Side-chain replacements in a nanobody against a glucose-specific EIIA component

The target is the PTS system glucose-specific EIIA component from Oceanobacillus iheyensis.

Target sequence: MFKNLFKIKEREPKEITVVAPITGEIIPLEEVPDPVFAQKMMGEGVAVKPANGEVISPVDGEVKLVFQTKHAIIVEAENNAEILIHIGLDTVNLEGEGFTAHVKDGDIVKVGDKLMSFDIATIEEKATSSITPIIISNTDNVREVKNIKVTEVTAGENQILQVIN

Starting nanobody, numbered sequentially along the chain: EVQLVESGGGVVQPGGSLRLSCAASGFTIRDSSMYWYRQAAGIERELIAAILSDGLIGYVDSVKGRFTISRDNSENTMYLQMNSLRAEDTGLYYCARLVIRRIGRGGSIIYLSWGQGTLVTVSS

Computed backbone of the complex, before any changes:
Amino acid sequence: MFKNLFKIKEREPKEITVVAPITGEIIPLEEVPDPVFAQKMMGEGVAVKPANGEVISPVDGEVKLVFQTKHAIIVEAENNAEILIHIGLDTVNLEGEGFTAHVKDGDIVKVGDKLMSFDIATIEEKATSSITPIIISNTDNVREVKNIKVTEVTAGENQILQVIN
Amino acid sequence: EVQLVESGGGVVQPGGSLRLSCAASGFTIRDSSMYWYRQAAGIERELIAAILSDGLIGYVDSVKGRFTISRDNSENTMYLQMNSLRAEDTGLYYCARLVIRRIGRGGSIIYLSWGQGTLVTVSS
């Protein structure tokens, strides 16, 4: 019996709101000590200095990619915006130590669903920084990214970005 | 003894193509964030393309859609494919590696290590 992959085309939202995926302090992207993020080469966004190691989904959408070393994840929102959460800097070199994925590629997620956990002490001991960029990574398909003014955030509660398609 | 050696520069007409290479030694390119910079006469080097250690790729708007960064881990070499070249693309092209050195408790020094550059001239 053939599996029918009928996708009902629904109206895609023109605008989505990104909530904080991590509890902590907002760092302007320009202040991230990696020029690829600071100069917005990966896209517009913001960073968080984490207070704890829990990462939740910032949008309703689909997990597009869990990186092999679990230091980063891409979630695709309903308006096709791709949100890259890059946990710490230079963290690929931990080779997965201190990271746990709670989802896999293709999983459907809602705001607040657990995505990742990480050991903040391990990252701060062994990596360059725990500062975590949160980036709209496919800017060709997005008309505008607005930063919402906020200095401290709680995961799942504060809005941090508006993304207009 | 980290070394970065660029090659593939030359003279090309507008609309033409060139492929630059950055051969790396003394480190594994797969594990490093790597960058292409260019420097036109009389101005500062500008970042134009990046490939991060985790495979994420970025470009500045002026080259997006025309330039493609890639790497071949088996040859330990990074490439920049440059298509639809314009006079404004003329300059000295450098590859660079992000170096992170841990110092003491809670500190790191972050800097770029550079190659010698390869000259690209787009002229009719």

All structures, and all judgments that a change strengthens, weakens or preserves binding, come from computation rather than measurement.

1. The replacement S108->H, in CDR3, is predicted to be harmless. Serine only grazes target T128, and histidine extends this light contact to target P33 and S129. Elsewhere, binder L98 gains packing on target D34, while binder L52, V60 and K64 lose contacts. With no net benefit, the starting nanobody remains the template, the best design so far on which each mutant is built.

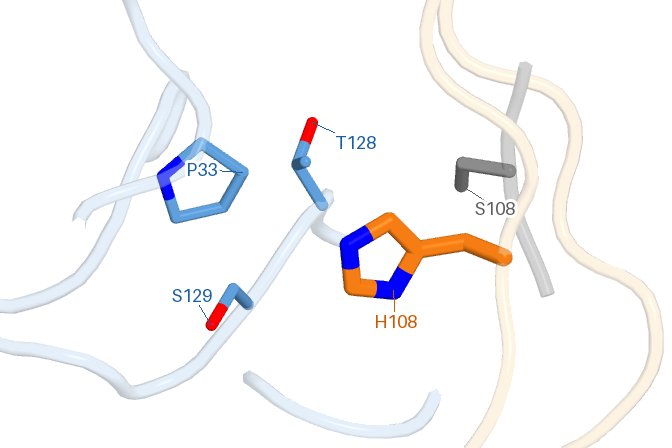
S108->H beside target P33, T128 and S129, with the old side chain in gray, the new one in orange and target residues in blue. Here and below, any dashes link polar atoms that lie close in one sampled model; the text follows the consensus of the predictions, so the two can differ.

2. D31->Y, in CDR1, is expected to enhance affinity. Aspartate scarcely reaches target N93, whereas tyrosine forms a backbone hydrogen bond to it, though binder V60 stops packing on target M41. A backbone bond needs no particular side chain, so it may be only part of the explanation; removing a negative charge near target E95 could also help. This mutant becomes the template.

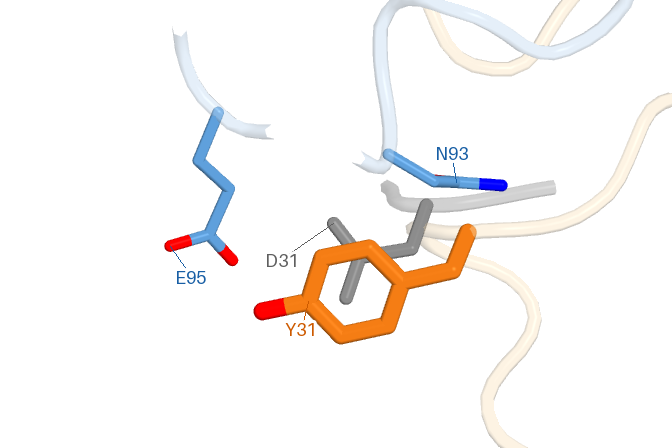
D31->Y with target N93 and E95.

3. The CDR3 mutant R102->H is predicted to bind more weakly. Arginine donates a hydrogen bond to the backbone of target A127, while histidine merely rests against that residue. The shorter side chain probably cannot place a donor within reach of the carbonyl oxygen. R102 stays.

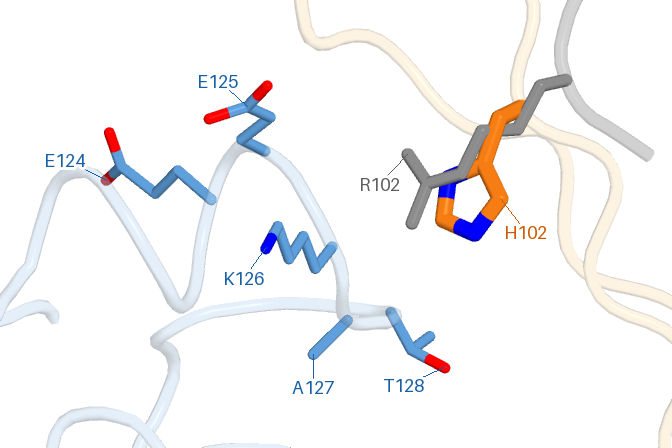
R102->H alongside target residues E124 through T128.

4. L56->S, in CDR2, is predicted to impair binding severely. Leucine lies against target M42 and F67, a nonpolar surface well suited to its branched hydrocarbon. The serine mutant cannot be placed reliably on the target, so its contacts are unknown, but a small polar group would presumably leave this surface poorly covered. The template keeps L56.

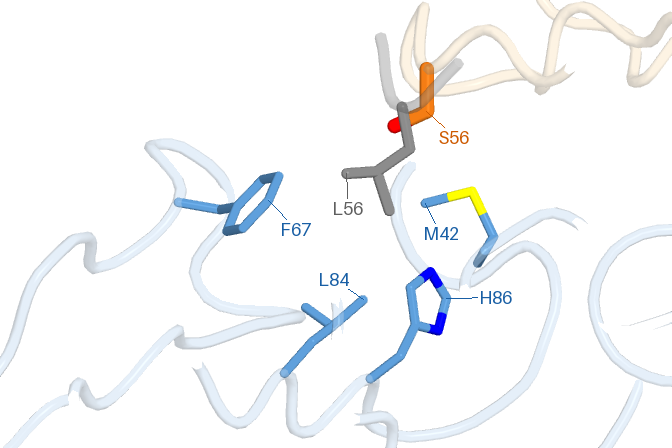
L56->S with target M42, F67, L84 and H86.

5. L52->E, also in CDR2, is expected to reduce affinity greatly. Leucine fits against target V36, F37 and M42, and with glutamate the model finds no trustworthy bound arrangement. A likely cause is the cost of stripping water from a charged group to bury it among hydrophobic side chains. L52 is retained.

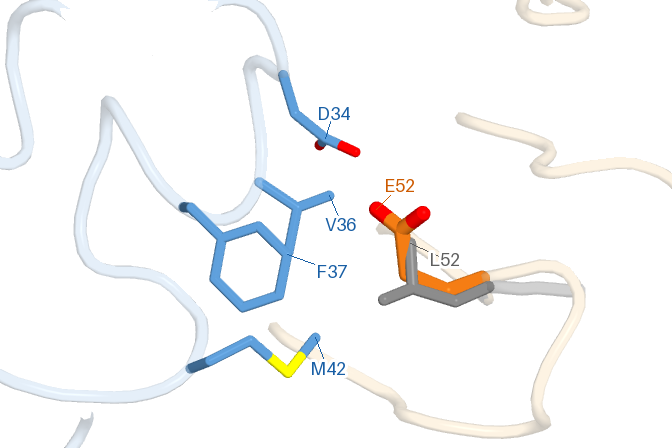
L52->E among target D34, V36, F37 and M42.

6. I110->W, in CDR3, is predicted to leave binding about the same. Isoleucine contacts target P33 and T128; tryptophan keeps P33 and exchanges T128 for P35. Binder L98 also meets target P35 and binder R102 hydrogen-bonds to the backbone of target E124, but binder L52 loses target M42. Aromatic rings often sit well on prolines, yet here gains and losses seem to cancel, and the template is unchanged.

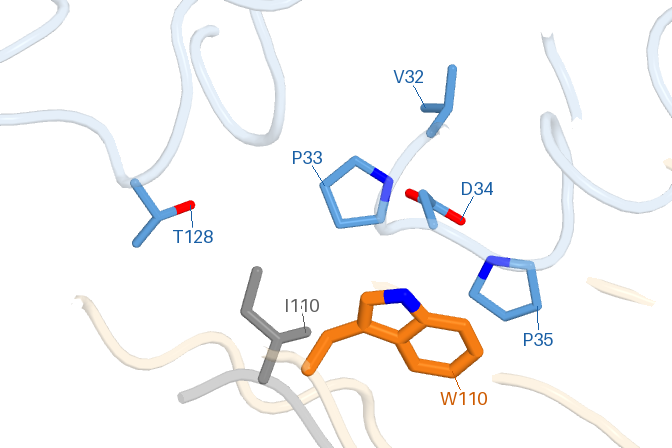
I110->W near target V32, P33, D34, P35 and T128.

7. I29->F, in CDR1, is predicted to improve binding. Neither side chain makes a lasting contact with the target, so direct contacts do not explain the result. Nearby, however, binder Y31 gains a hydrogen bond to target E95, suggesting that phenylalanine may help by adjusting the shape of the loop. F29 is carried forward.

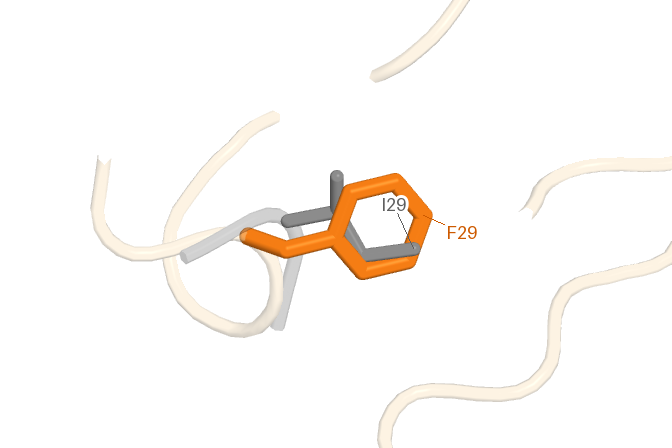
I29->F, with no target residue close enough to be drawn.

8. Y59->V, in CDR2, is expected to preserve affinity. Both the large ring and the small branched side chain only brush target M41. Binder Y31 gains packing on target E95, perhaps offset by binder D61 approaching the like-charged target D140. The replacement is not adopted.

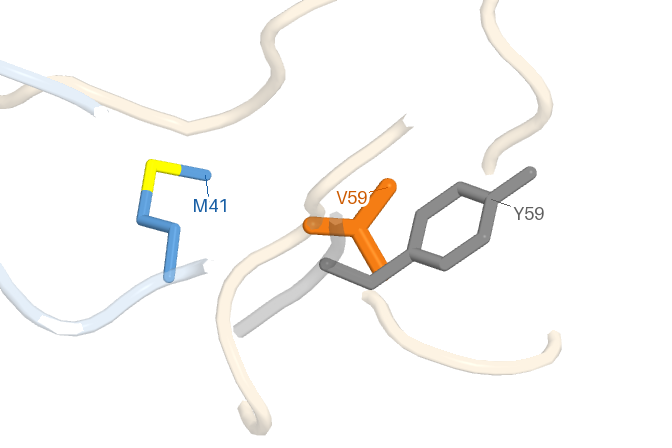
Y59->V next to target M41.

9. The mutant Y59->R is about as likely to bind as the template, by the model. Arginine, like tyrosine, hardly meets target M41, which may be why a charge is tolerated here. Packing shifts around binder Y31, Y35, L52 and D54 without a clear net effect. Y59 stays.

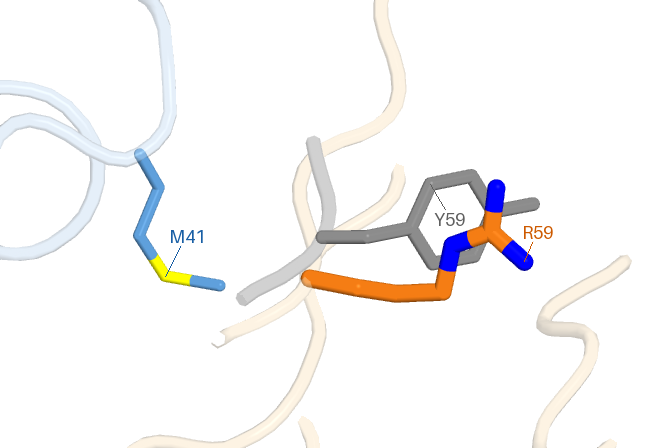
Y59->R next to target M41.

10. With I100->L, in CDR3, the nanobody is predicted to bind slightly more tightly. Isoleucine packs against target T128, whereas leucine only skims A127 and T128, so the local contacts do not account for the gain. Binder Y31 gains packing on target E95, but that also occurs in both neutral Y59 mutants above. L100 enters the template.

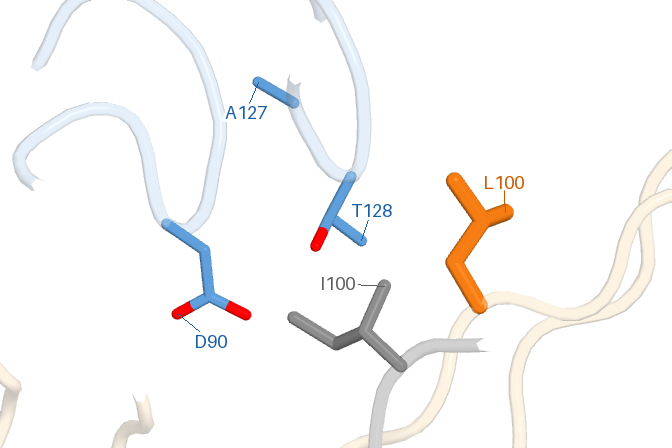
I100->L with target D90, A127 and T128.

11. G58->A, in CDR2, is predicted to be slightly helpful. Glycine makes only marginal contact with target M41 and M42, while alanine packs against both, and binder V60 regains its contact with M41. The added methyl group plausibly fills a small gap beside the two nonpolar methionines. This mutant is the new template.

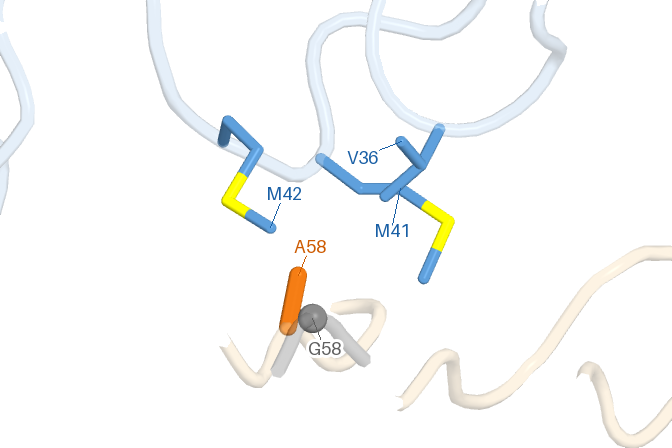
G58->A beside target V36, M41 and M42.

12. Y31->D, which restores the starting CDR1 residue, is predicted to be harmful. Tyrosine now lies against target N93 and E95 and hydrogen-bonds to E95. Aspartate packs on N93 and makes a backbone hydrogen bond to it, but brings its negative charge close to E95, and the salt bridge from binder R30 to that glutamate disappears. Both lost contacts and repulsion probably contribute. Y31 is kept.

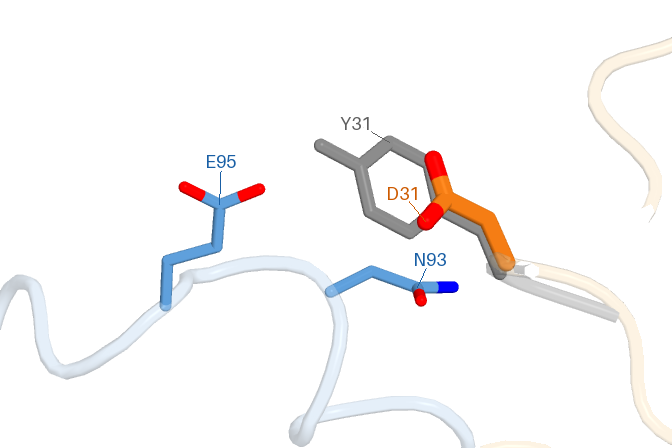
Y31->D with target N93 and E95.

13. Y31->S makes the nanobody less likely to bind, by the model. Serine engages target N93 as aspartate does, but lacks tyrosine's packing and hydrogen bond with target E95. Binder L52 and A58 also lose contact with target F37 and M42, respectively. Since an uncharged residue falls short too, tyrosine's advantage appears to involve its reach to E95 as well as its lack of charge. The template again keeps Y31.

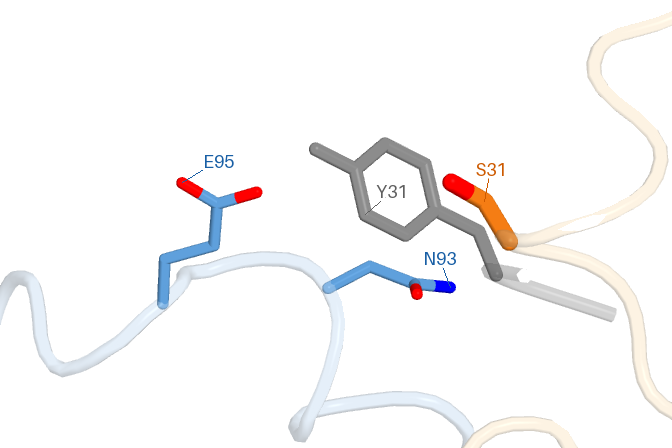
Y31->S with target N93 and E95.

14. Y59->F, in CDR2, is expected to have little effect on affinity. With or without its hydroxyl, the ring only grazes target M41. Binder R30 loses its salt bridge to target E95, binder Y31 its packing on E95, and binder I110 its packing on target T128. The contacts do not explain why these losses cost so little. The replacement is not carried forward.

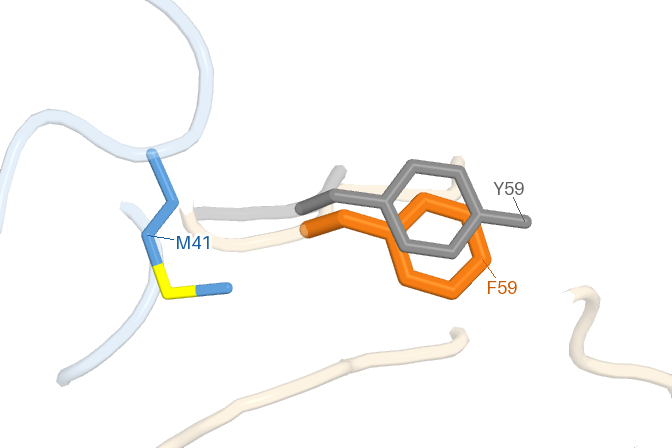
Y59->F next to target M41.

The best design overall is mutant 11, which carries I29->F + D31->Y + G58->A + I100->L. It is predicted to bind far more tightly than the starting nanobody, although confidence in its modelled interface is only moderate.

Final sequence: EVQLVESGGGVVQPGGSLRLSCAASGFTFRYSSMYWYRQAAGIERELIAAILSDGLIAYVDSVKGRFTISRDNSENTMYLQMNSLRAEDTGLYYCARLVLRRIGRGGSIIYLSWGQGTLVTVSS

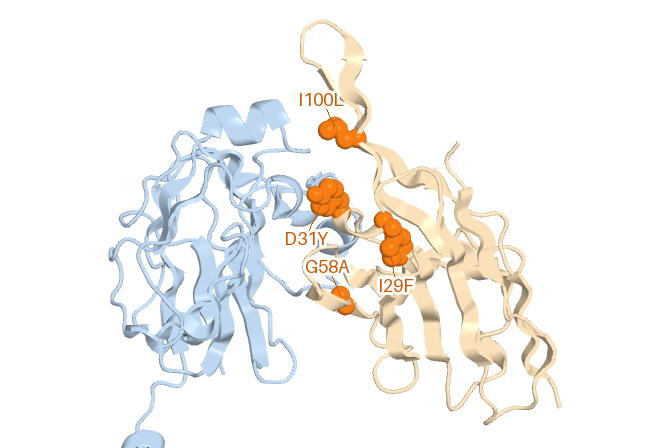
The whole final complex, with the target in pale blue, the binder in pale orange and the side chains that differ from the start as orange spheres.

The predictions favor a binder that covers the target's hydrophobic surface at V36, F37, M41, M42 and F67 with nonpolar side chains. Binder L52 and L56 appear central, with a small benefit from alanine at 58 and further contacts from L47, A50 and V60. In CDR1 the predictions favor tyrosine at 31, long enough to pack on and hydrogen-bond to target E95, and phenylalanine at 29, which seems to act indirectly. In CDR3 they favor arginine at 102, a long donor that reaches the target backbone, and slightly prefer leucine at 100.

Other polar contacts link binder R30 to target E95, binder Y35 to target D34, binder D54 to target H71 and H86, and binder K64 to target D140, though none of these binder residues is tested by replacement. Binder positions 59, 108 and 110 accept the replacements tried without benefit. The choices to avoid, by the model, are short polar or acidic residues at 31, histidine at 102 and, above all, a charge at 52 or a small polar side chain at 56.